# Fitting a nanobody to PTS sugar transporter subunit IIA

The site on this target, PTS sugar transporter subunit IIA from Acidobacteriota, is a mostly helical surface where charged side chains lie among nonpolar ones. A binder must cover the nonpolar parts without stripping water from charges it cannot pair with. All structures and outcomes here come from a computational model and, though plausible, have not been checked by experiment.

Target sequence: MNGNGLETRLSRILDAECVRLGFRAATPDDAVERLLGPVLIREGFPPEAAASALEAIRNRERAGSTIVGNVALPHARVAGLKRIVASIGLNAEGVFESGPLATRVVLTFASPERATVEHLRFLAQVAQIFRADDVVPALLAAAGSGPGEVLEVLRARERA

Starting nanobody: QVQLVESGGGLVQAGGSLRLSCTASGYTSSIVFTAWYRQAPGKERELVAAIFPFGGTYYADSVKGRFTISRDNTKNTVSLQMDSLKPEDTAVYYCNAGVARGGRFRFSEFWGQGTQVTVSS

The predicted pose of the binder on its target:
């Protein structure tokens, strides 16, 4: 668990089950739980370890929320992970019922605890992708065709 | 400090439905997850479904699309609706819950005694 060989490409880390279309949550904390809790269990975390990992993300977010453009990026390094895991929620009408109402995309992720370089590299890649003014509109348009099309938009933006 | 009581098990024909309930009593305000496990004869216990306080849910691949976990906070009850039941779903089903204890990363786990589900062809 030294980070060597960890996958850091967003389109390779996300799969179709981790792309939630028409997603709404009351708050960013609700979104993190709903988007990433199931993924953590699928990665082999028992429910108690998943609950602890979700709390670690909330703690990191209290130190300062990460937002790029209109995308919320709740994230942390967490114990017990063997790879970076991520989940994305999209809604043209906004993903939050309260809080930052302009936000239409939430991408939440967690990285292995000791993979600091890989974590920062992944965060930088995500920030680079979402800095472009047209990426969120492209993702929302692709959402009409399904999770696979959303993933293809992300893949194209990784190479550009 | 938390007691979990399962109910709703029984005998049902394949294709039928059952609804299991897990009612929590005692120190329930700090529950941070509730899960259903099952154990068939000769097999290891497996996680079937889980629900978190804000509604995040997990389902094992073998039950996706057929089972639905839900929570009623007014009754401190978590339910597992089981539709399109198959003989392979035959097992003792256990409710499991985690309860926070003072610290945000400290909790205790509690288990019910289990309820039998039998699916006949």
């Amino acid at each position: 668990m030294n980070g060597n060989g960890l996958e850091t490409r967003l389109s390779r880390i996300l799969d179709a089950e981790c792309v939630r279309l028409g997603f709404r949550a009351a708050t960013p904390d609700d979104a993190v739980e709903r988007l990433l809790g199931p993924v953590l269990i699928r990665e082999g975390f028992p429910p108690e370890a998943a609950a602890s990992a979700l709390e670690a993300i909330r703690n990191r977010e209290r130190a300062g929320s990460t937002i790029v453009g209109n995308v919320a990026l709740p994230h942390a390094r967490v114990a017990g992970l063997k790879r970076i895991v991520a989940s994305i929620g999209l809604n043209a009408e906004g993903v939050f019922e309260s809080g930052p109402l302009a936000t239409r995309v939430v991408l939440t992720f967690a990285s292995p605890e000791r993979a600091t370089v890989e974590h920062l590299r992944f965060l930088a890649q995500v920030a680079q992708i979402f800095r472009a003014d047209d990426v969120v509109p492209a993702l929302l348009a692709a959402a009409g065709s399904g999770p696979g099309e959303v993933l293809e938009v992300l893949r194209a933006r990784e190479r550009a | 400090q938390v007691q979990l009581v399962e109910s709703g098990g029984g005998l049902v024909q394949a294709g039928g439905s059952l609804r299991l309930s897990c009612t929590a009593s005692g120190y329930t305000s700090s529950i941070v997850f509730t899960a259903w496990y099952r154990q068939a004869p000769g097999k290891e216990r497996e996680l079937v479904a889980a629900i978190f306080p804000f509604g995040g849910t997990y389902y094992a691949d073998s039950v996706k699309g057929r089972f639905t976990i839900s929570r009623d906070n007014t009754k401190n009850t978590v339910s597992l609706q089981m539709d399109s039941l198959k003989p392979e779903d035959t097992a003792v089903y256990y409710c499991n819950a985690g309860v926070a204890r003072g610290g945000r990363f400290r909790f205790s786990e509690f288990w019910g005694q289990g309820t039998q589900v039998t699916v006949s062809s």

Numbering runs sequentially along each chain and follows no antibody scheme. Every edit is to the binder, and each round is compared with the best design so far.

1. Q: Binder Pro53, in the CDR2 loop, only grazes target Glu33. Could you help me understand the effect of P53K on recognition?

A: Predicted recognition improves greatly, and the edit is kept. Lys53 makes a backbone hydrogen bond to Glu33. Proline has no backbone NH to donate, so its removal may matter more than the added charge.

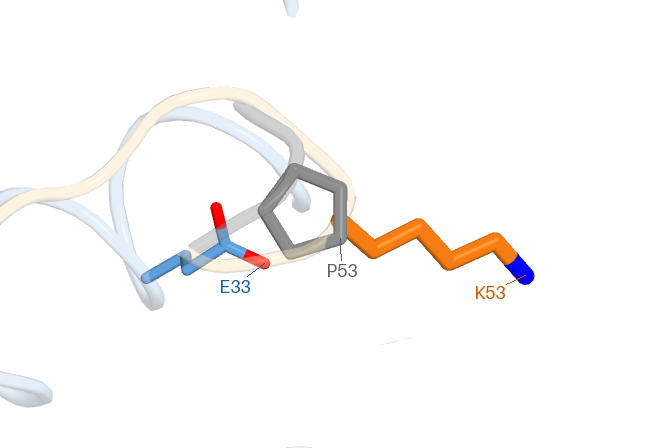
P53K beside target Glu33, with the old side chain gray, the new one orange and target residues blue. Throughout, dashed lines are the polar contacts of just the one model drawn; the text counts only contacts that most of the models share.

2. Q: In CDR2, Gly56 hydrogen-bonds through its backbone to target Glu33, and Thr57 brushes target Pro38. Could you say whether G56S with T57V is favourable?

A: No, the pair is predicted to be unfavourable and is dropped. Ser56 adds a hydrogen bond to Glu33, but the binder loses packing against target Pro38, Ile41 and Leu54. That loss may outweigh the gain, though neither edit can be singled out.

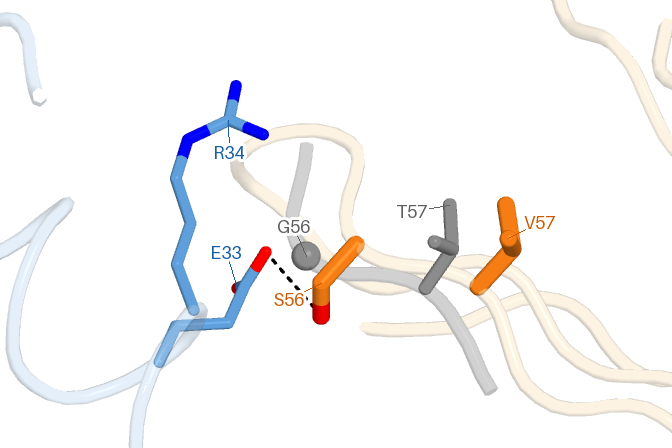
G56S and T57V with target Glu33 and Arg34.

3. Q: Phe52 in CDR2 lies against target Glu33, Ile41, Ala50, Ala51 and Leu54, while Phe107 in CDR3 meets target Ser52. Does F52Y with F107H favour binding or disfavour it?

A: It strongly disfavours predicted binding and is discarded. The binder can no longer be placed reliably. Burying a hydroxyl in a largely nonpolar patch is a plausible cause, but His107 may contribute.

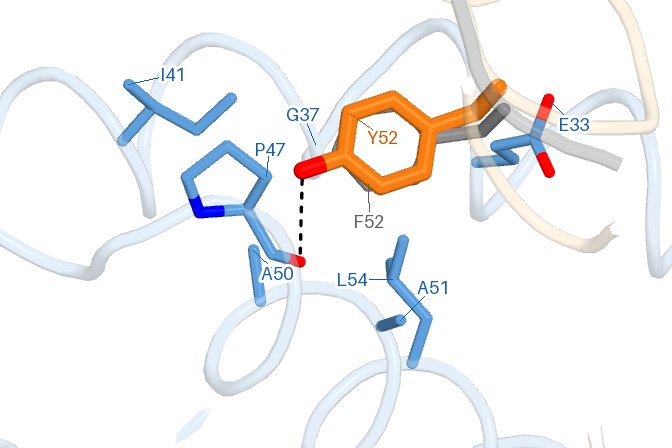
F52Y among target Glu33, Gly37, Ile41, Pro47, Ala50, Ala51 and Leu54.

4. Q: Tyr58 in CDR2 rests on target Pro38 and Ile41. If I order the Y58L variant, should I expect better or worse binding?

A: Expect much worse binding, so Tyr58 stays. No dependable arrangement of the complex emerges. Leucine probably cannot replace the broad, flat ring.

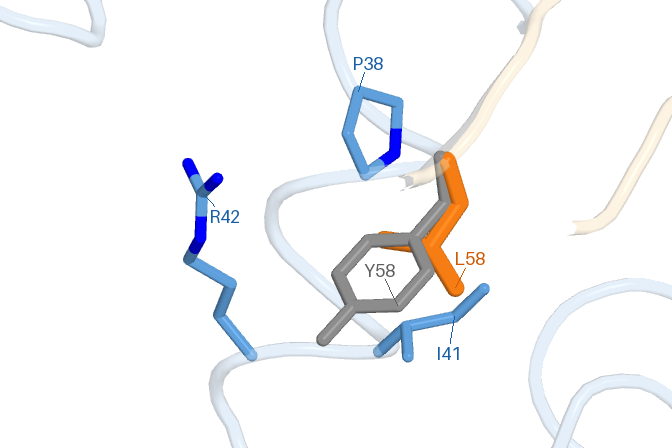
Y58L laid onto the earlier design's pose, with target Pro38, Ile41 and Arg42.

5. Q: Binder Gly56 meets target Glu33 through a backbone hydrogen bond. How does G56A affect recognition?

A: Modelled recognition improves, and the edit is carried forward. Ala56 keeps the bond and adds packing against target Glu33 and Arg34, while binder Phe54 gains a backbone hydrogen bond to Arg34. The methyl group probably fills a small gap and may steady the loop.

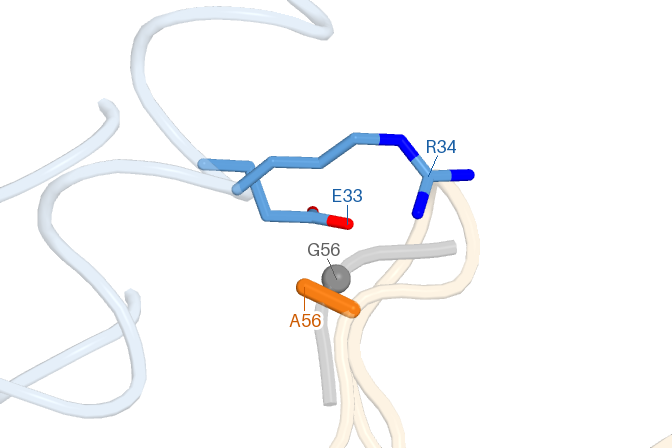
G56A with target Glu33 and Arg34.

6. Q: Binder Tyr58 now leans on target Ile41 alone. Would Y58I be a favourable change?

A: No, it is predicted to be highly unfavourable and is dropped. Ile58 touches both target Pro38 and Ile41, so the contacts do not explain the result. Together with Y58L, it suggests that tyrosine's ring or hydroxyl matters.

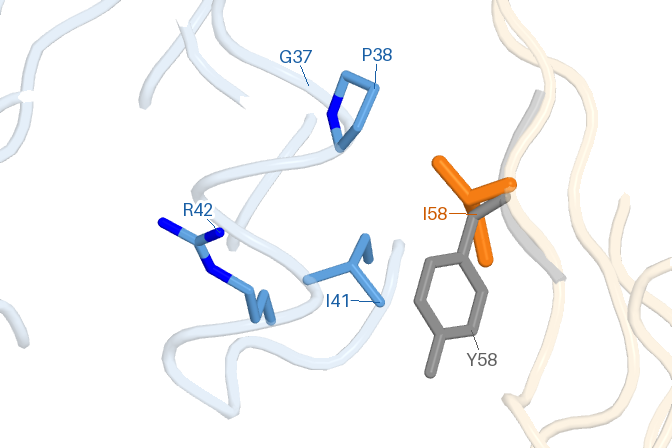
Y58I with target Gly37, Pro38, Ile41 and Arg42.

7. Q: Phe33 in CDR1 covers target Pro47, Glu48 and Ala51. Does F33Y favour binding or disfavour it?

A: Neither, by this prediction, so Phe33 stays. Tyr33 still meets Pro47 and Glu48 but loses Ala51. Its hydroxyl seems to be tolerated without adding anything.

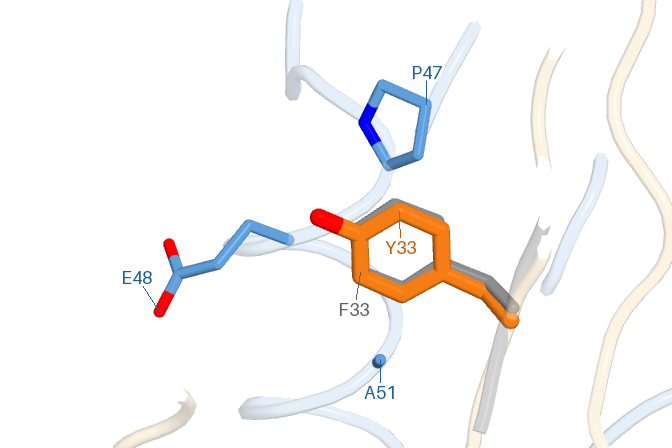
F33Y with target Pro47, Glu48 and Ala51.

8. Q: Arg104 in CDR3 has no lasting contact with the target at this stage. I am considering ordering R104P: does it bind better or worse?

A: Predicted binding is about the same, and the edit is not kept. Pro104 only skims target Asn59, suggesting that this position contributes little.

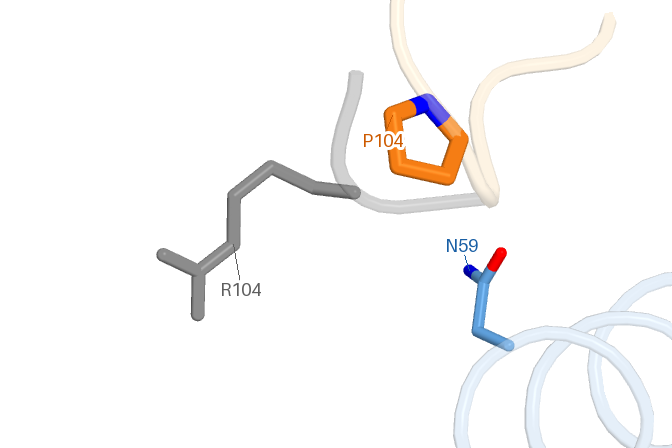
R104P with target Asn59.

9. Q: Binder Phe33 covers target Pro47, Glu48 and Ala51, and binder Lys53 bonds through its backbone to target Glu33. What does F33L with K53H do to recognition?

A: Predicted recognition suffers badly, and both edits are dropped. The binder sits differently, with Leu33 touching only Pro47 and His53 hydrogen-bonding to Glu33. The pair may disturb how CDR2 is seated, but the two effects cannot be separated.

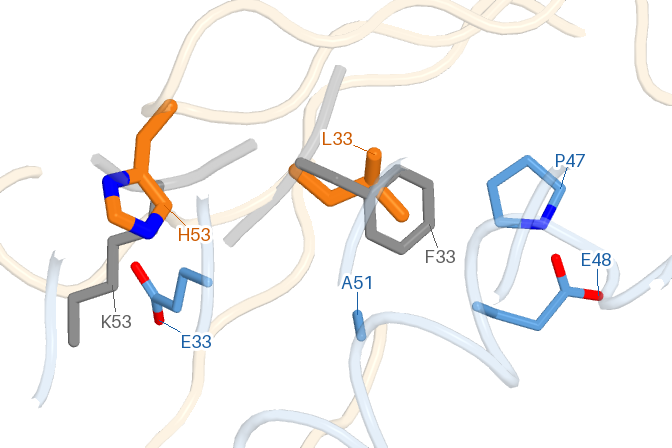
F33L and K53H with target Glu33, Pro47, Glu48 and Ala51.

10. Q: Binder Phe33 still lies over target Pro47, Glu48 and Ala51. Could you tell me whether F33H is favourable?

A: No, it is computed to be unfavourable and is set aside. His33 keeps Pro47 and Glu48 and loses Ala51, but so did the harmless tyrosine. Likelier causes are histidine's greater polarity or the loss of binder Phe54's backbone bond to target Arg34.

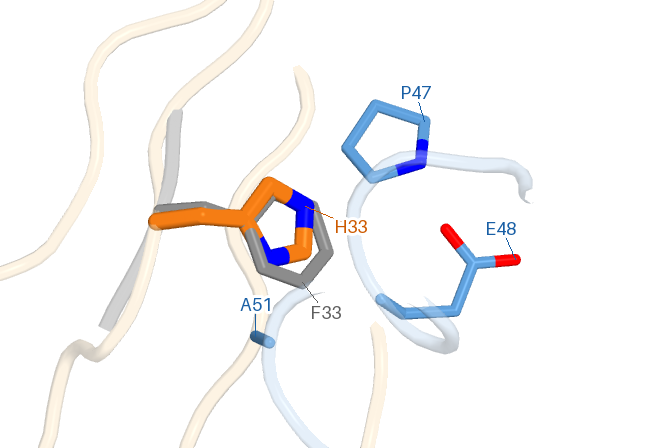
F33H with target Pro47, Glu48 and Ala51.

11. Q: In CDR3, Phe107 contacts target Ala51 and Ser52, and Glu109 sits against the similarly charged target Glu48. Does F107I with E109Q favour binding or disfavour it?

A: It favours predicted binding, and both edits are kept. Ile107 touches Glu48 as well as Ala51 and Ser52, while Gln109 stays against Glu48 without a negative charge. Relief of repulsion is a reasonable explanation, though the new packing could also help.

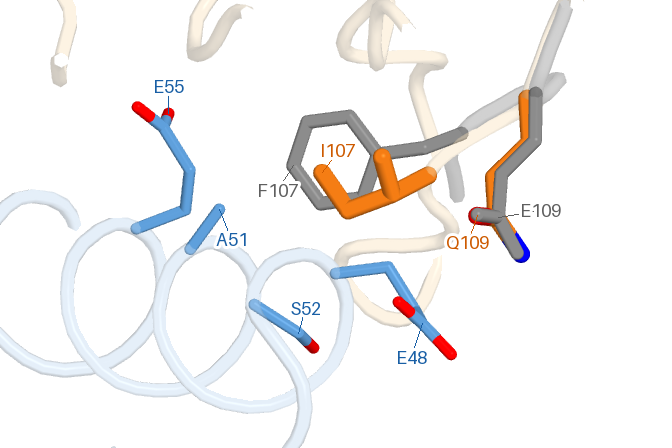
F107I and E109Q with target Glu48, Ala51, Ser52 and Glu55.

12. Q: Val32 in CDR1 grazes target Ala51 and Glu55, and the binder's Ala50 in CDR2 grazes target Ile41 and Pro47. Before I order V32L with A50S, does it bind better or worse?

A: Worse; predicted binding drops, and neither edit is kept. Leu32 settles against Ala51 and Glu55, while Ser50 remains marginal. Binder Ile107 loses target Ala51 and framework Leu47 loses target Ile41, so the new packing may displace the old.

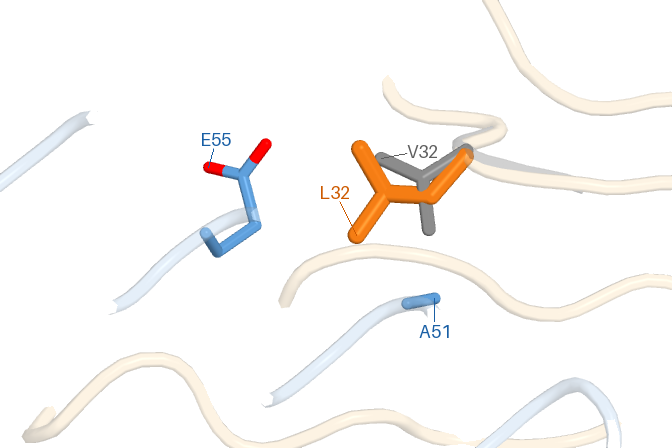
V32L with target Ala51 and Glu55.

13. Q: Binder Phe52 spans target Glu33, Gly37, Ile41, Ala50, Ala51 and Leu54. Could you explain the effect of F52M on recognition?

A: Modelled recognition suffers greatly, so Phe52 stays. Met52 loses Gly37 and Ile41 while keeping the rest. A slim, flexible chain apparently cannot fill this patch as the ring does.

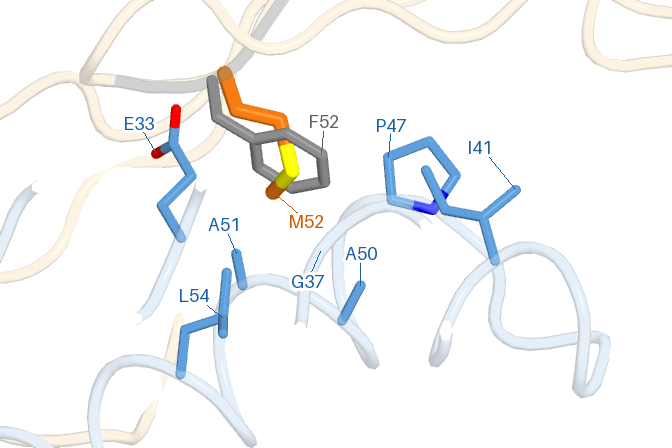
F52M among target Glu33, Gly37, Ile41, Pro47, Ala50, Ala51 and Leu54.

14. Q: Ala35 in CDR1 just reaches target Pro47, and binder Arg104 now brushes target Ser52. Is A35D with R104Q a favourable change?

A: No, the pair is predicted to be very unfavourable and is discarded. Asp35 hardly meets Pro47, and Gln104 makes no consistent contact. Since position 104 tolerated proline, suspicion falls on Asp35, which may bury an unpaired charge.

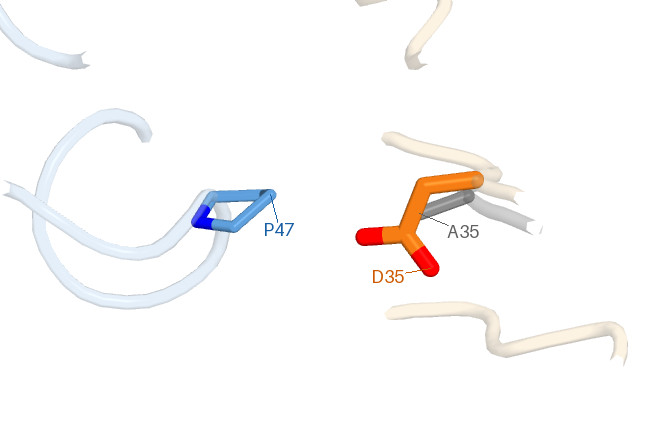
A35D with target Pro47.

15. Q: With binder Phe33 resting on target Pro47, Glu48 and Ala51, does F33V favour binding or disfavour it?

A: Neither, the model suggests, and Phe33 remains. Val33 keeps Pro47 and Ala51. Binder Val32, Ala35 and Ala50 gain contacts on the same patch, perhaps compensating for the smaller side chain.

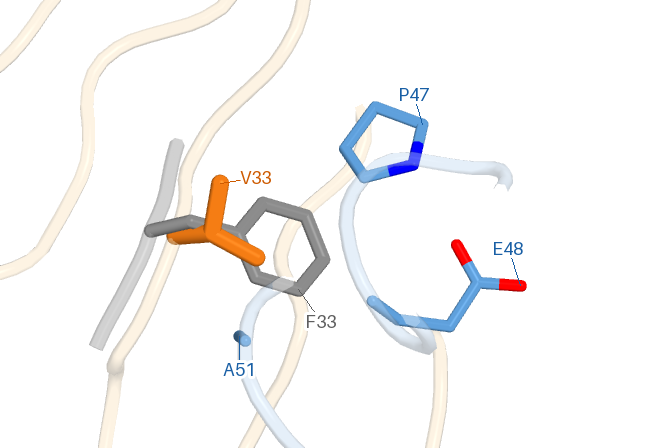
F33V with target Pro47, Glu48 and Ala51.

16. Q: Binder Ile107 touches target Glu48, Ala51 and Ser52. I am deciding whether to order I107L: does it bind better or worse?

A: Expected binding is about the same, so Ile107 stays. Leu107 retains only Glu48, and binder Phe105 loses contacts with target Ser52, Ala56 and Asn59. Those contacts may therefore be dispensable.

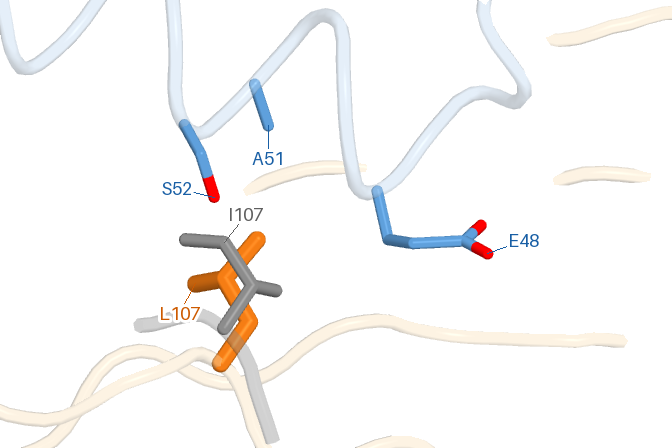
I107L with target Glu48, Ala51 and Ser52.

The best design overall carries P53K, G56A, F107I and E109Q, and is predicted to bind far better than the starting nanobody.

Final sequence: QVQLVESGGGLVQAGGSLRLSCTASGYTSSIVFTAWYRQAPGKERELVAAIFKFGATYYADSVKGRFTISRDNTKNTVSLQMDSLKPEDTAVYYCNAGVARGGRFRISQFWGQGTQVTVSS

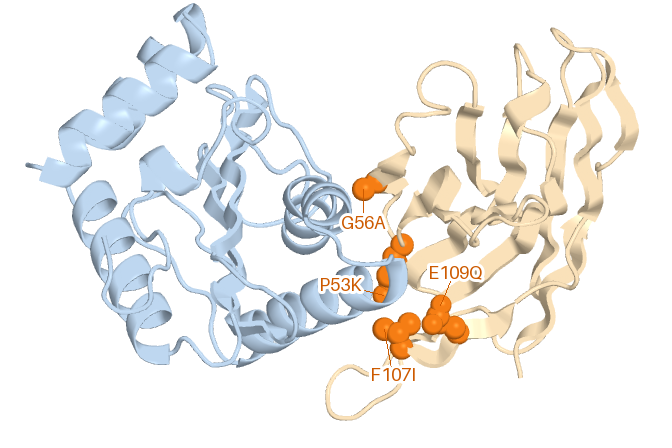
The whole final complex, with the target pale blue, the binder pale orange and side chains that differ from the start as orange spheres.

The predictions favour a binder anchored by CDR2, with the backbone of residues 53 to 56 hydrogen-bonding to target Glu33. Lysine does better than proline at 53, and alanine better than glycine at 56. Binder Phe52 covers the patch around target Ile41, Ala50 and Leu54, and binder Tyr58 also rests on Ile41. Both are best left aromatic, since the aliphatic replacements tried were very costly.

Near target Pro47, Glu48 and Ala51, the predictions allow more variety: phenylalanine, tyrosine or valine at binder position 33, and isoleucine or leucine at 107 alongside neutral glutamine at 109. They argue against histidine at 33. Less certainly, because these edits came in pairs, they also argue against a hydroxyl at 52 or 56 and a negative charge at 35.